# Interface edits in a nanobody designed against the toxin RelE

The target was the addiction module toxin RelE from Desulfobacterales, and the sequence used may represent one domain of the protein.

Target sequence: MTWTIKFIPKIKKELRRLDKKDAKALLDFLEKEVLPLENPRTLAIPLKKNLKEFWKFRVGDFRIIADIQDYELMILVVRVANRKNVYTKFQKPQKQTKLISFADLNKNH

Starting nanobody: QLQLVESGGGLVQAGGSMRLSCAASRNIENLNMGWHRQAPGKQRELVAKIIYSWVNYADSVKGRFTISRDNTKNTVYLQMNSLKVEDTAVYYCAALDFDVEESYWGQGTQVTVSS

Here is the predicted structure of the unmutated complex.
Amino acid sequence: MTWTIKFIPKIKKELRRLDKKDAKALLDFLEKEVLPLENPRTLAIPLKKNLKEFWKFRVGDFRIIADIQDYELMILVVRVANRKNVYTKFQKPQKQTKLISFADLNKNH
Amino acid sequence: QLQLVESGGGLVQAGGSMRLSCAASRNIENLNMGWHRQAPGKQRELVAKIIYSWVNYADSVKGRFTISRDNTKNTVYLQMNSLKVEDTAVYYCAALDFDVEESYWGQGTQVTVSS
Repeated sequence: MTWTIKFIPKIKKELRRLDKKDAKALLDFLEKEVLPLENPRTLAIPLKKNLKEFWKFRVGDFRIIADIQDYELMILVVRVANRKNVYTKFQKPQKQTKLISFADLNKNH
Repeated sequence: QLQLVESGGGLVQAGGSMRLSCAASRNIENLNMGWHRQAPGKQRELVAKIIYSWVNYADSVKGRFTISRDNTKNTVYLQMNSLKVEDTAVYYCAALDFDVEESYWGQGTQVTVSS
């Protein structure tokens, strides 16, 4: 099985807010530990109740939330956050863009 | 925190088309938006979902239904074509906000497909 990992555009902004060392650790975890798995869910926990189709990976103090689609063999990363960060700030609208790849994220490291 | 209001439901003949709308009270750009439905005596089921350019459909509606959104209007749409009697259900708009791990639901709009 060959999984593909994609990211929503918001993830690029979320990673840029982290120290480069932390951002690299998160991307390395996804590429080196999650991507090679036959079942990526073995390293994840489903979210609660109304969100249980989504999965959460723990990487140190960080959490990665993903939509794991077996039919398409795709892991779509929809959130990266420090578990200590509970933020309630309004965000400016972004233009709708395509999903992004590891290569797109690594250009700016 | 987030209010969702569905509209556009009603009665339609089999083979017909209908467009549902879901207006949100705030920006939905970063939210996983979706449509679910519940037929009488059945469990609520996912129909379609959208986040950025990623869309996913239930097998029963692939090729007939299209989800889309207009972020400038904070609105999500469901275009339903080639409707069948088995598409009869209450349709609910849903939003998932991963920043706070919460889900929000509208009150639903009835779609009735007659033969």

Residues are numbered sequentially along each chain, without an antibody scheme. The site on the target comprised strand residues including Phe54, Asp67, Met74, Leu76, Val78 and Arg79, a helix bearing Pro9, Lys10 and Glu14, and the loop from Lys49 to Lys52.

All structures and effects described here came from computation, and none was measured experimentally. Each step was made on the best design so far, called the reference, and compared with it.

## Contacts with the strands, helix and C-terminal region

Step 1 combined N32F/W54V. Binder Asn32 in CDR1 had grazed target Phe54 and Asp67, while Trp54 in CDR2 lay against target Gln69, Glu72, Met74, Leu76 and Leu99. The variant was expected to bind about as well as the reference and was not kept. Phe32 packed against target Phe54, Asp67, Leu76 and Val78, whereas Val54 retained only Met74 and Leu99, so a gain may have offset a loss.

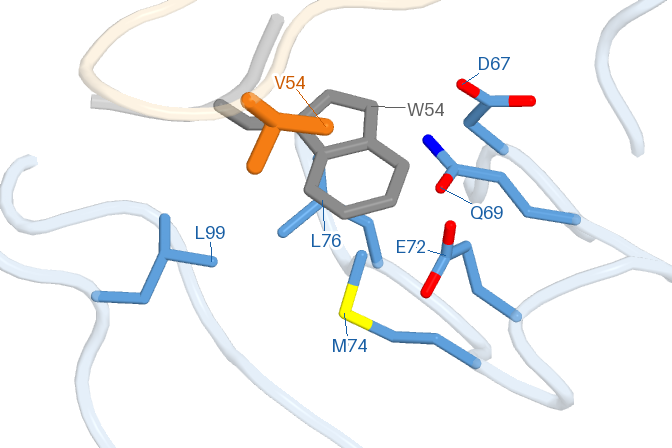
W54V near target Gln69, Met74, Leu76 and Leu99, with the old side chain gray, the new one orange and target residues blue. In every panel, a dashed line is a polar contact in that particular model; only those that persist from model to model count as bonds in the text.

Step 2, D99Y, replaced a CDR3 aspartate that formed salt bridges with target Lys10 and Arg79, close to the like-charged Glu14. A far weaker binder was expected. The variant could not be placed reliably on the target, perhaps because a bulky ring fits poorly among these charged side chains.

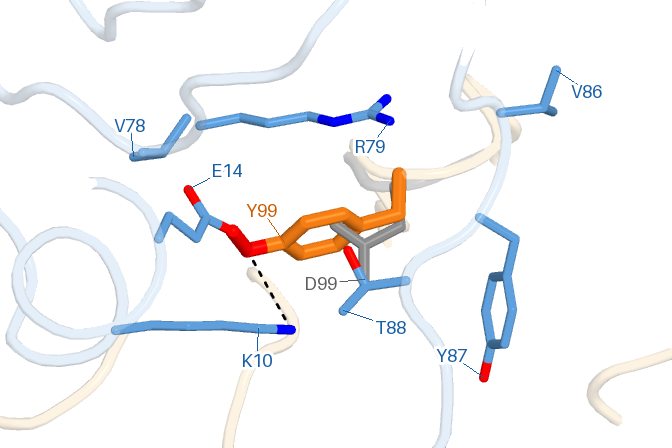
D99Y with target Lys10, Glu14 and Arg79.

In step 3, N32G removed the side chain that brushed target Phe54 and Asp67. This design was expected to be a stronger binder and became the reference. Gly32 had no persistent contact, but binder Ile51 shifted from target Ile8 and Val78 to Phe54 and Leu76. The vacated space may have let CDR2 settle better against the strands.

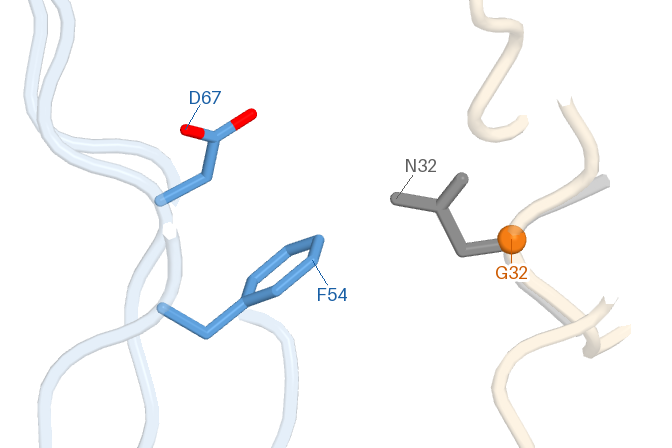
N32G with target Phe54 and Asp67.

Step 4 introduced S53D/S103E. Binder Ser53 in CDR2 had hydrogen-bonded to the backbone of target Thr97, and Ser103 in CDR3 lightly touched target Asn50 and Leu51. Predicted binding was essentially unchanged, and the reference stood. Asp53 kept a backbone bond to target Thr97 and added a hydrogen bond to Leu99, while Glu103 bonded to target Asn50. These bonds may only have repaid the cost of stripping water from two carboxylates.

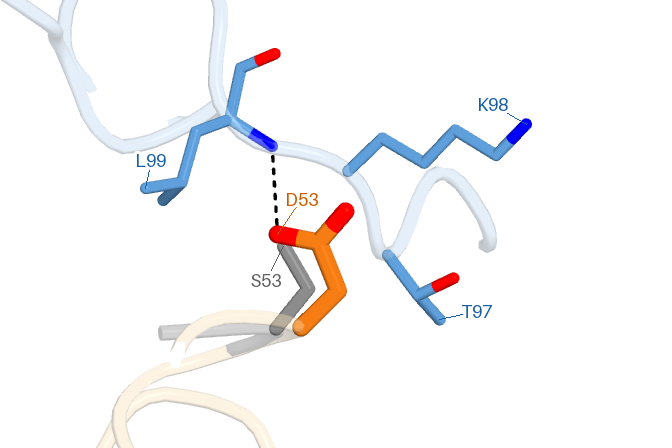
S53D with target Thr97, Lys98 and Leu99.

Step 5, N30T, altered a CDR1 residue in marginal contact with target Lys10. The result was expected to be neither a stronger nor a weaker binder and was set aside. Thr30 only skimmed target Gln94, suggesting that neither side chain contributed much.

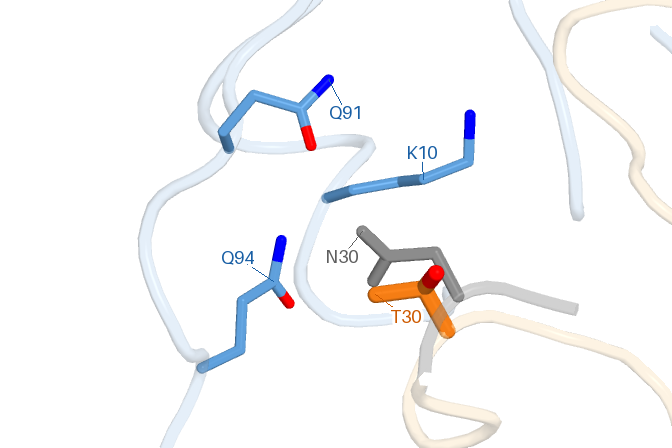
N30T with target Lys10, Gln91 and Gln94.

## CDR2 and CDR3 where helix meets strands

In step 6, F98L replaced a CDR3 ring that rested on target Phe54, Val78 and Arg79. The variant was expected to be a weaker binder. Leu98 preserved the backbone hydrogen bond to target Arg79 and touched Lys10 and Val78, but no longer reached Phe54. The aromatic ring probably covered this hydrophobic patch better.

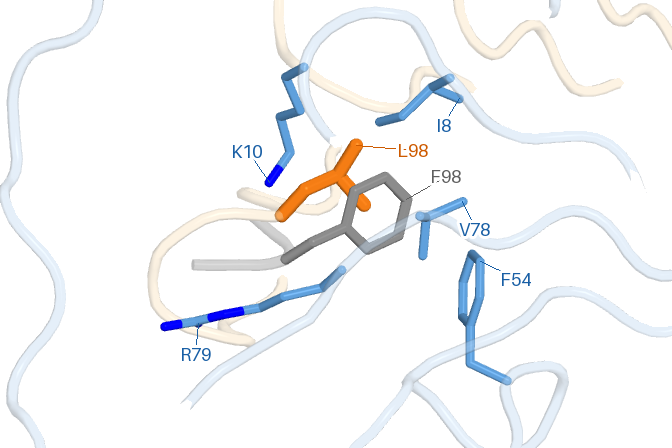
F98L with target Lys10, Phe54, Val78 and Arg79.

Step 7 paired Y52R/D99N. Binder Tyr52 in CDR2 had packed against target Ile8, Pro9 and Thr97, and Asp99 bridged to target Lys10 and Arg79. The prediction was a far weaker binder, with no dependable binding geometry. Adding a positive charge and removing a negative one near target Lys10 may have been unfavorable, although neither edit was tested alone.

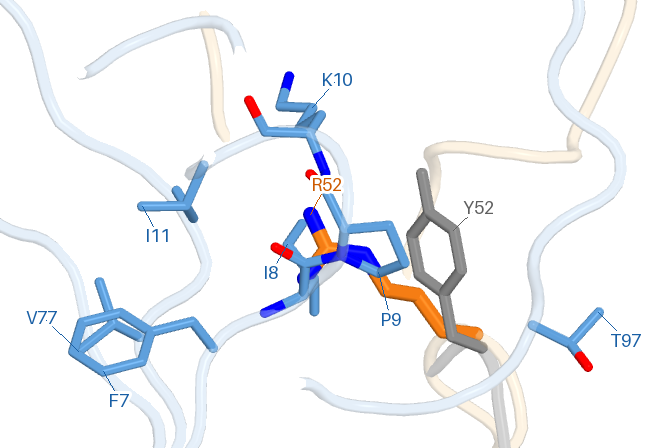
Y52R, overlaid on the earlier design's pose, with target Ile8, Pro9, Lys10 and Thr97.

Step 8, Y52R/D99P, changed the same two residues, starting from the same contacts. This too was expected to be a far weaker binder, and its placement was uncertain. Proline may have distorted CDR3, but the shared Arg52 could also account for both results.

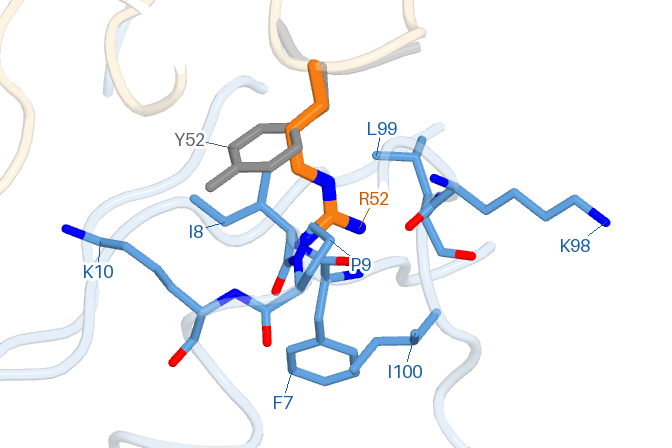
Y52R, overlaid on the earlier design's pose, with target Ile8, Pro9, Lys10 and Leu99.

Step 9 applied Y52V/S53F to the tyrosine on target Ile8, Pro9 and Thr97 and the serine bonded to Thr97. A weaker binder was expected. Val52 still met target Ile8 and Pro9, while Phe53 lay against target Thr97 and Lys98 without hydrogen bonds. Either the smaller side chain at 52 or the ring at 53 could have been responsible.

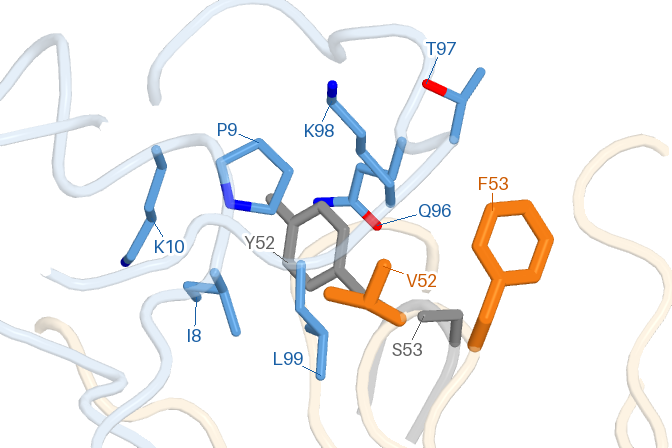
Y52V/S53F with target Ile8, Pro9, Thr97 and Lys98.

In step 10, D99T replaced the aspartate paired with target Lys10 and Arg79. The variant was expected to be a comparable binder and was not adopted. Thr99 hydrogen-bonded to target Lys10 and kept the backbone bond to Arg79, suggesting that a small polar group could stand in for the charge.

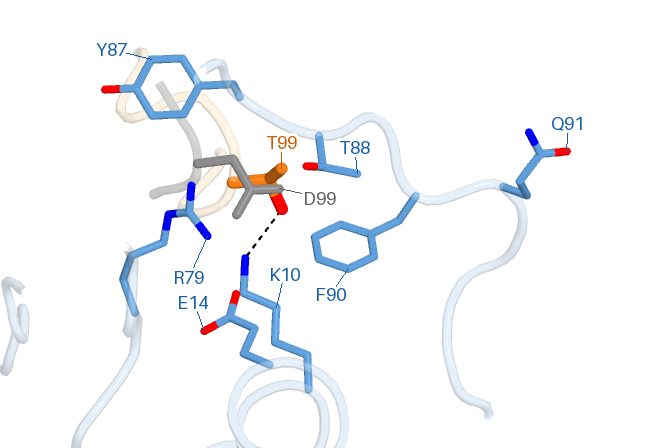
D99T with target Lys10, Glu14 and Arg79.

Step 11 combined I51L/V100L. Binder Ile51 had packed against target Phe54 and Leu76, whereas Val100 in CDR3 had no consistent partner. The pair was expected to give a weaker binder. Leu51 moved to target Ile8 and Val78, and Leu100 remained unengaged, pointing tentatively to side-chain shape at position 51.

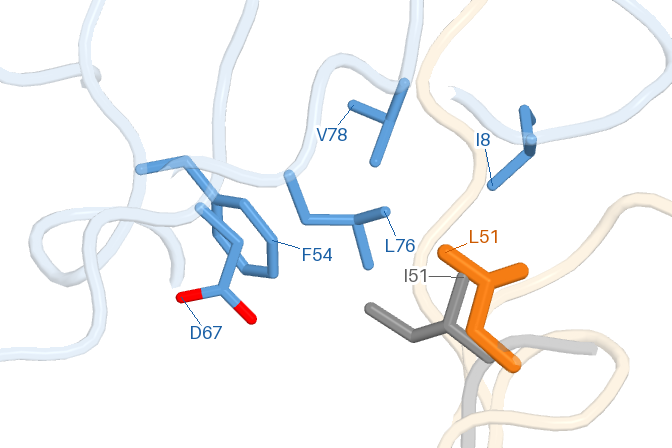
I51L with target Ile8, Phe54, Leu76 and Val78.

## The CDR2 edge and the target loop around Asn50

Step 12, S53R, replaced the serine that hydrogen-bonded to the backbone of target Thr97. Expected to be a stronger binder, this variant became the reference. Arg53 made no lasting contact, but binder Trp54 exchanged target Gln69 for Lys6 and Ile8, and binder Asn56 gained a hydrogen bond to Gln69. The benefit was probably indirect, through a repositioned CDR2.

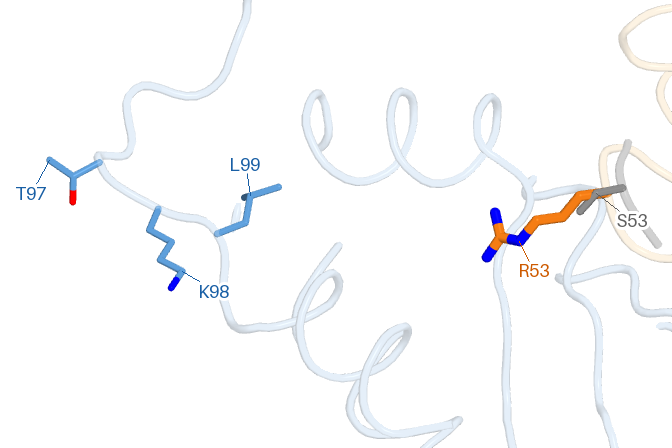
S53R with target Thr97, Lys98 and Leu99.

Step 13 introduced N56R/E101D. Binder Asn56 had hydrogen-bonded to target Gln69 and Glu72, while Glu101 in CDR3 touched target Leu51 and Ile65 and formed a salt bridge with Arg79. A far weaker binder was expected. Arg56 scarcely met target Gln69. Asp101 kept target Leu51 and made a backbone bond to Asn50, but lost Ile65 and Arg79. Lost polar contacts at either position may have contributed.

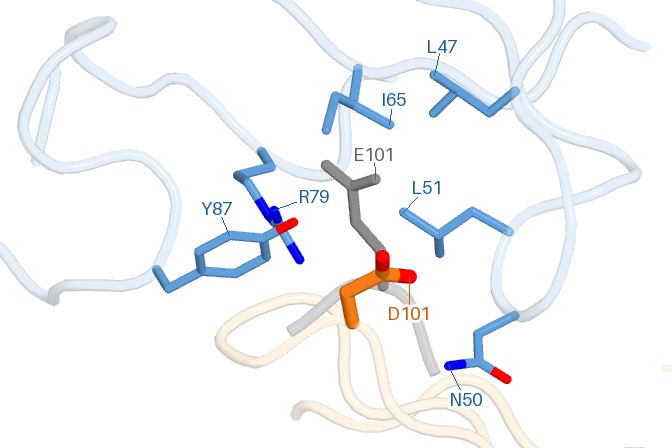
E101D with target Asn50, Leu51, Ile65 and Arg79.

In step 14, W54Y/E101D changed the same glutamate along with the tryptophan covering target Lys6, Ile8, Met74 and Leu76. The design was expected to be a weaker binder. Tyr54 lost target Ile8, and Asp101 only grazed target Lys49 and Asn50. Both replacements apparently lacked reach, though their effects could not be separated.

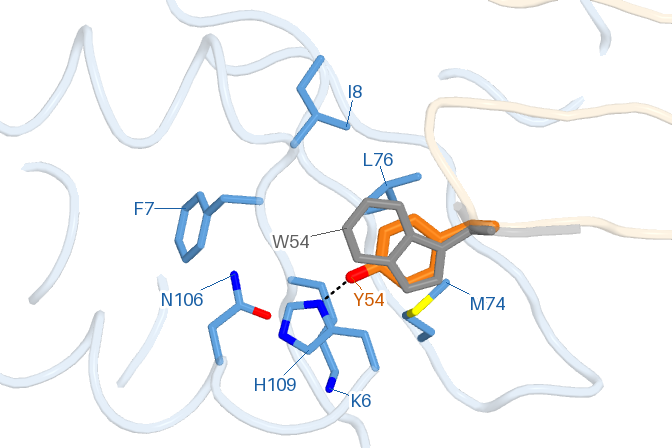
W54Y with target Lys6, Ile8, Met74 and Leu76.

Step 15, S103G, removed a side chain in slight contact with target Asn50. The prediction was a weaker binder. Gly103 still brushed target Asn50 and Leu51, so the contacts did not explain the decline. Greater CDR3 flexibility is one possibility.

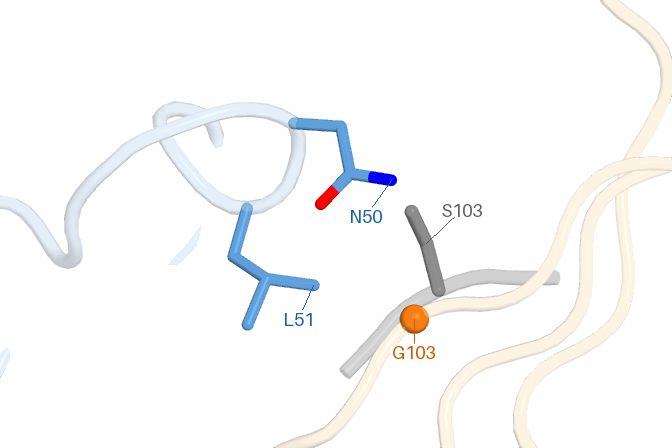
S103G with target Asn50 and Leu51.

## Target Lys10 and the hydrophobic strand surface

Step 16 paired N30D/V100T. Binder Asn30 now rested against target Lys10, and Val100 still lacked a regular partner. The variant was expected to be a stronger binder, and both edits were carried forward. Asp30 stayed against target Lys10, Thr100 made no stable contact, and binder framework residue Trp105 gained contact with target Asn50. A negative charge near the lysine or a more polar residue at 100 may have helped, but neither was isolated.

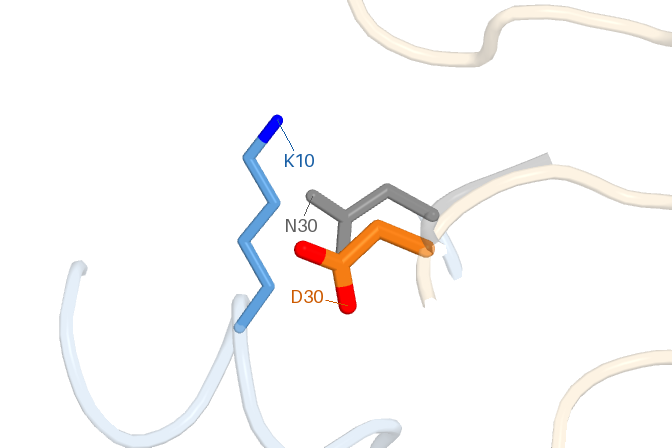
N30D with target Lys10.

In step 17, D99E lengthened the acid that paired with target Lys10 near Glu14. No appreciable change in binding was expected, and the reference was retained. Glu99 kept that salt bridge and the backbone bond to target Arg79 while remaining near Glu14, so the extra length seemed to offer little.

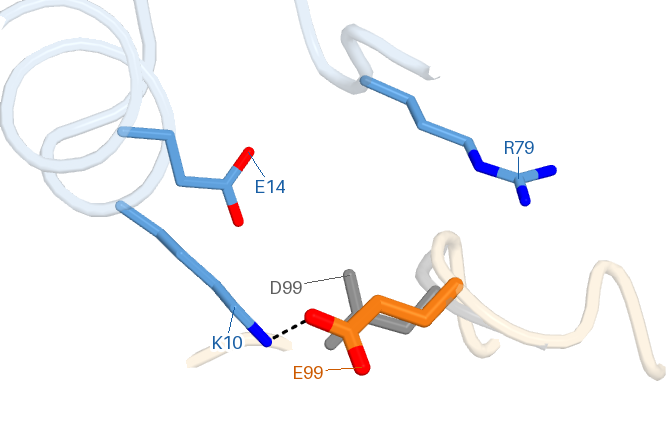
D99E with target Lys10, Glu14 and Arg79.

Step 18 made I51L alone, at the residue seated on target Phe54 and Leu76. This was expected to be a far weaker binder. Leu51 again moved to target Ile8 and Val78. Since the two side chains are isomers, the fit probably depended on isoleucine's branching close to the backbone.

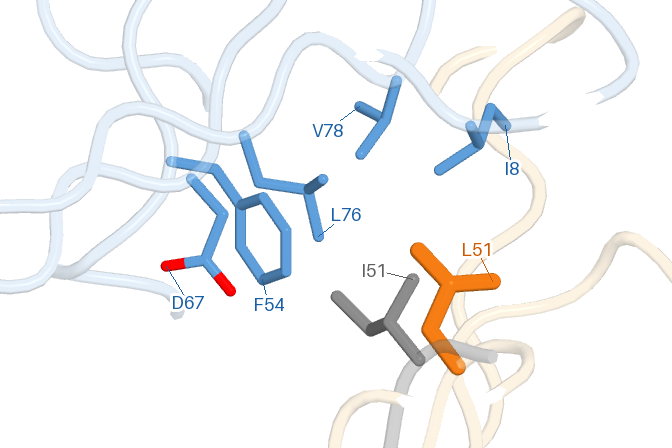
I51L with target Ile8, Phe54, Leu76 and Val78.

Step 19 combined N56R/L96M. Binder Asn56 had hydrogen-bonded to target Gln69, and Leu96 in CDR3 lay against target Lys49, Leu51 and Phe54. The pair was expected to give a far weaker binder. Arg56 touched target Gln69 without the hydrogen bond, and Met96 exchanged target Lys49 for Leu47. Both variants containing N56R fell sharply, which implicated that edit without isolating it.

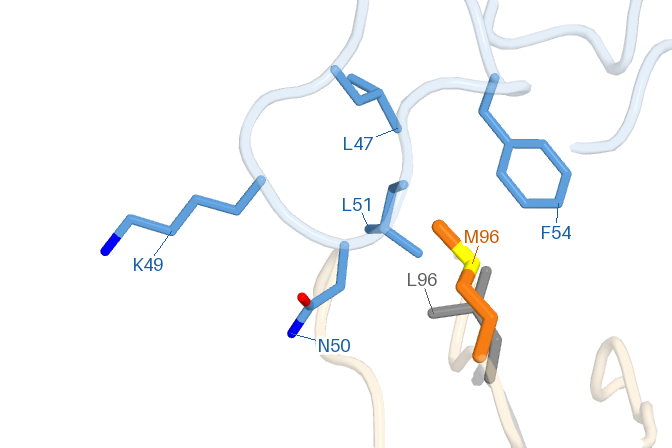
L96M with target Leu47, Lys49, Leu51 and Phe54.

## The interface as a whole

The best design, from step 16, carried N30D/N32G/S53R/V100T and was expected to be a far stronger binder than the starting nanobody.

Final sequence: QLQLVESGGGLVQAGGSMRLSCAASRNIEDLGMGWHRQAPGKQRELVAKIIYRWVNYADSVKGRFTISRDNTKNTVYLQMNSLKVEDTAVYYCAALDFDTEESYWGQGTQVTVSS

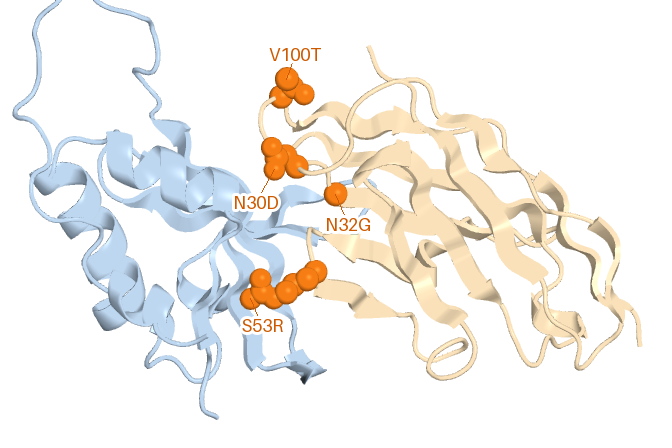
The final complex, with the target pale blue, the binder pale orange and side chains differing from the start as orange spheres.

The predictions favored a binder that covers the target's strands and adjoining residues with closely fitted hydrophobic side chains. The clearest cases were isoleucine at 51 and phenylalanine at 98, both against target Phe54. Tyr52, Trp54 and Leu96 completed the binder's hydrophobic surface, although they were varied only in paired edits.

Around this center, the predictions favored binder Asn56 for its hydrogen bond to target Gln69, Glu101 for reaching target Lys49 and Arg79, and an acid or threonine at 99 facing target Lys10. Binder Gly32 and Arg53 appeared to help indirectly, and Asp30 and Thr100 were favored as a pair. The predictions argued against leucine at 51 or 98, tyrosine at 99 and glycine at 103, and less conclusively against arginine at 52 or 56 and a shorter acid at 101.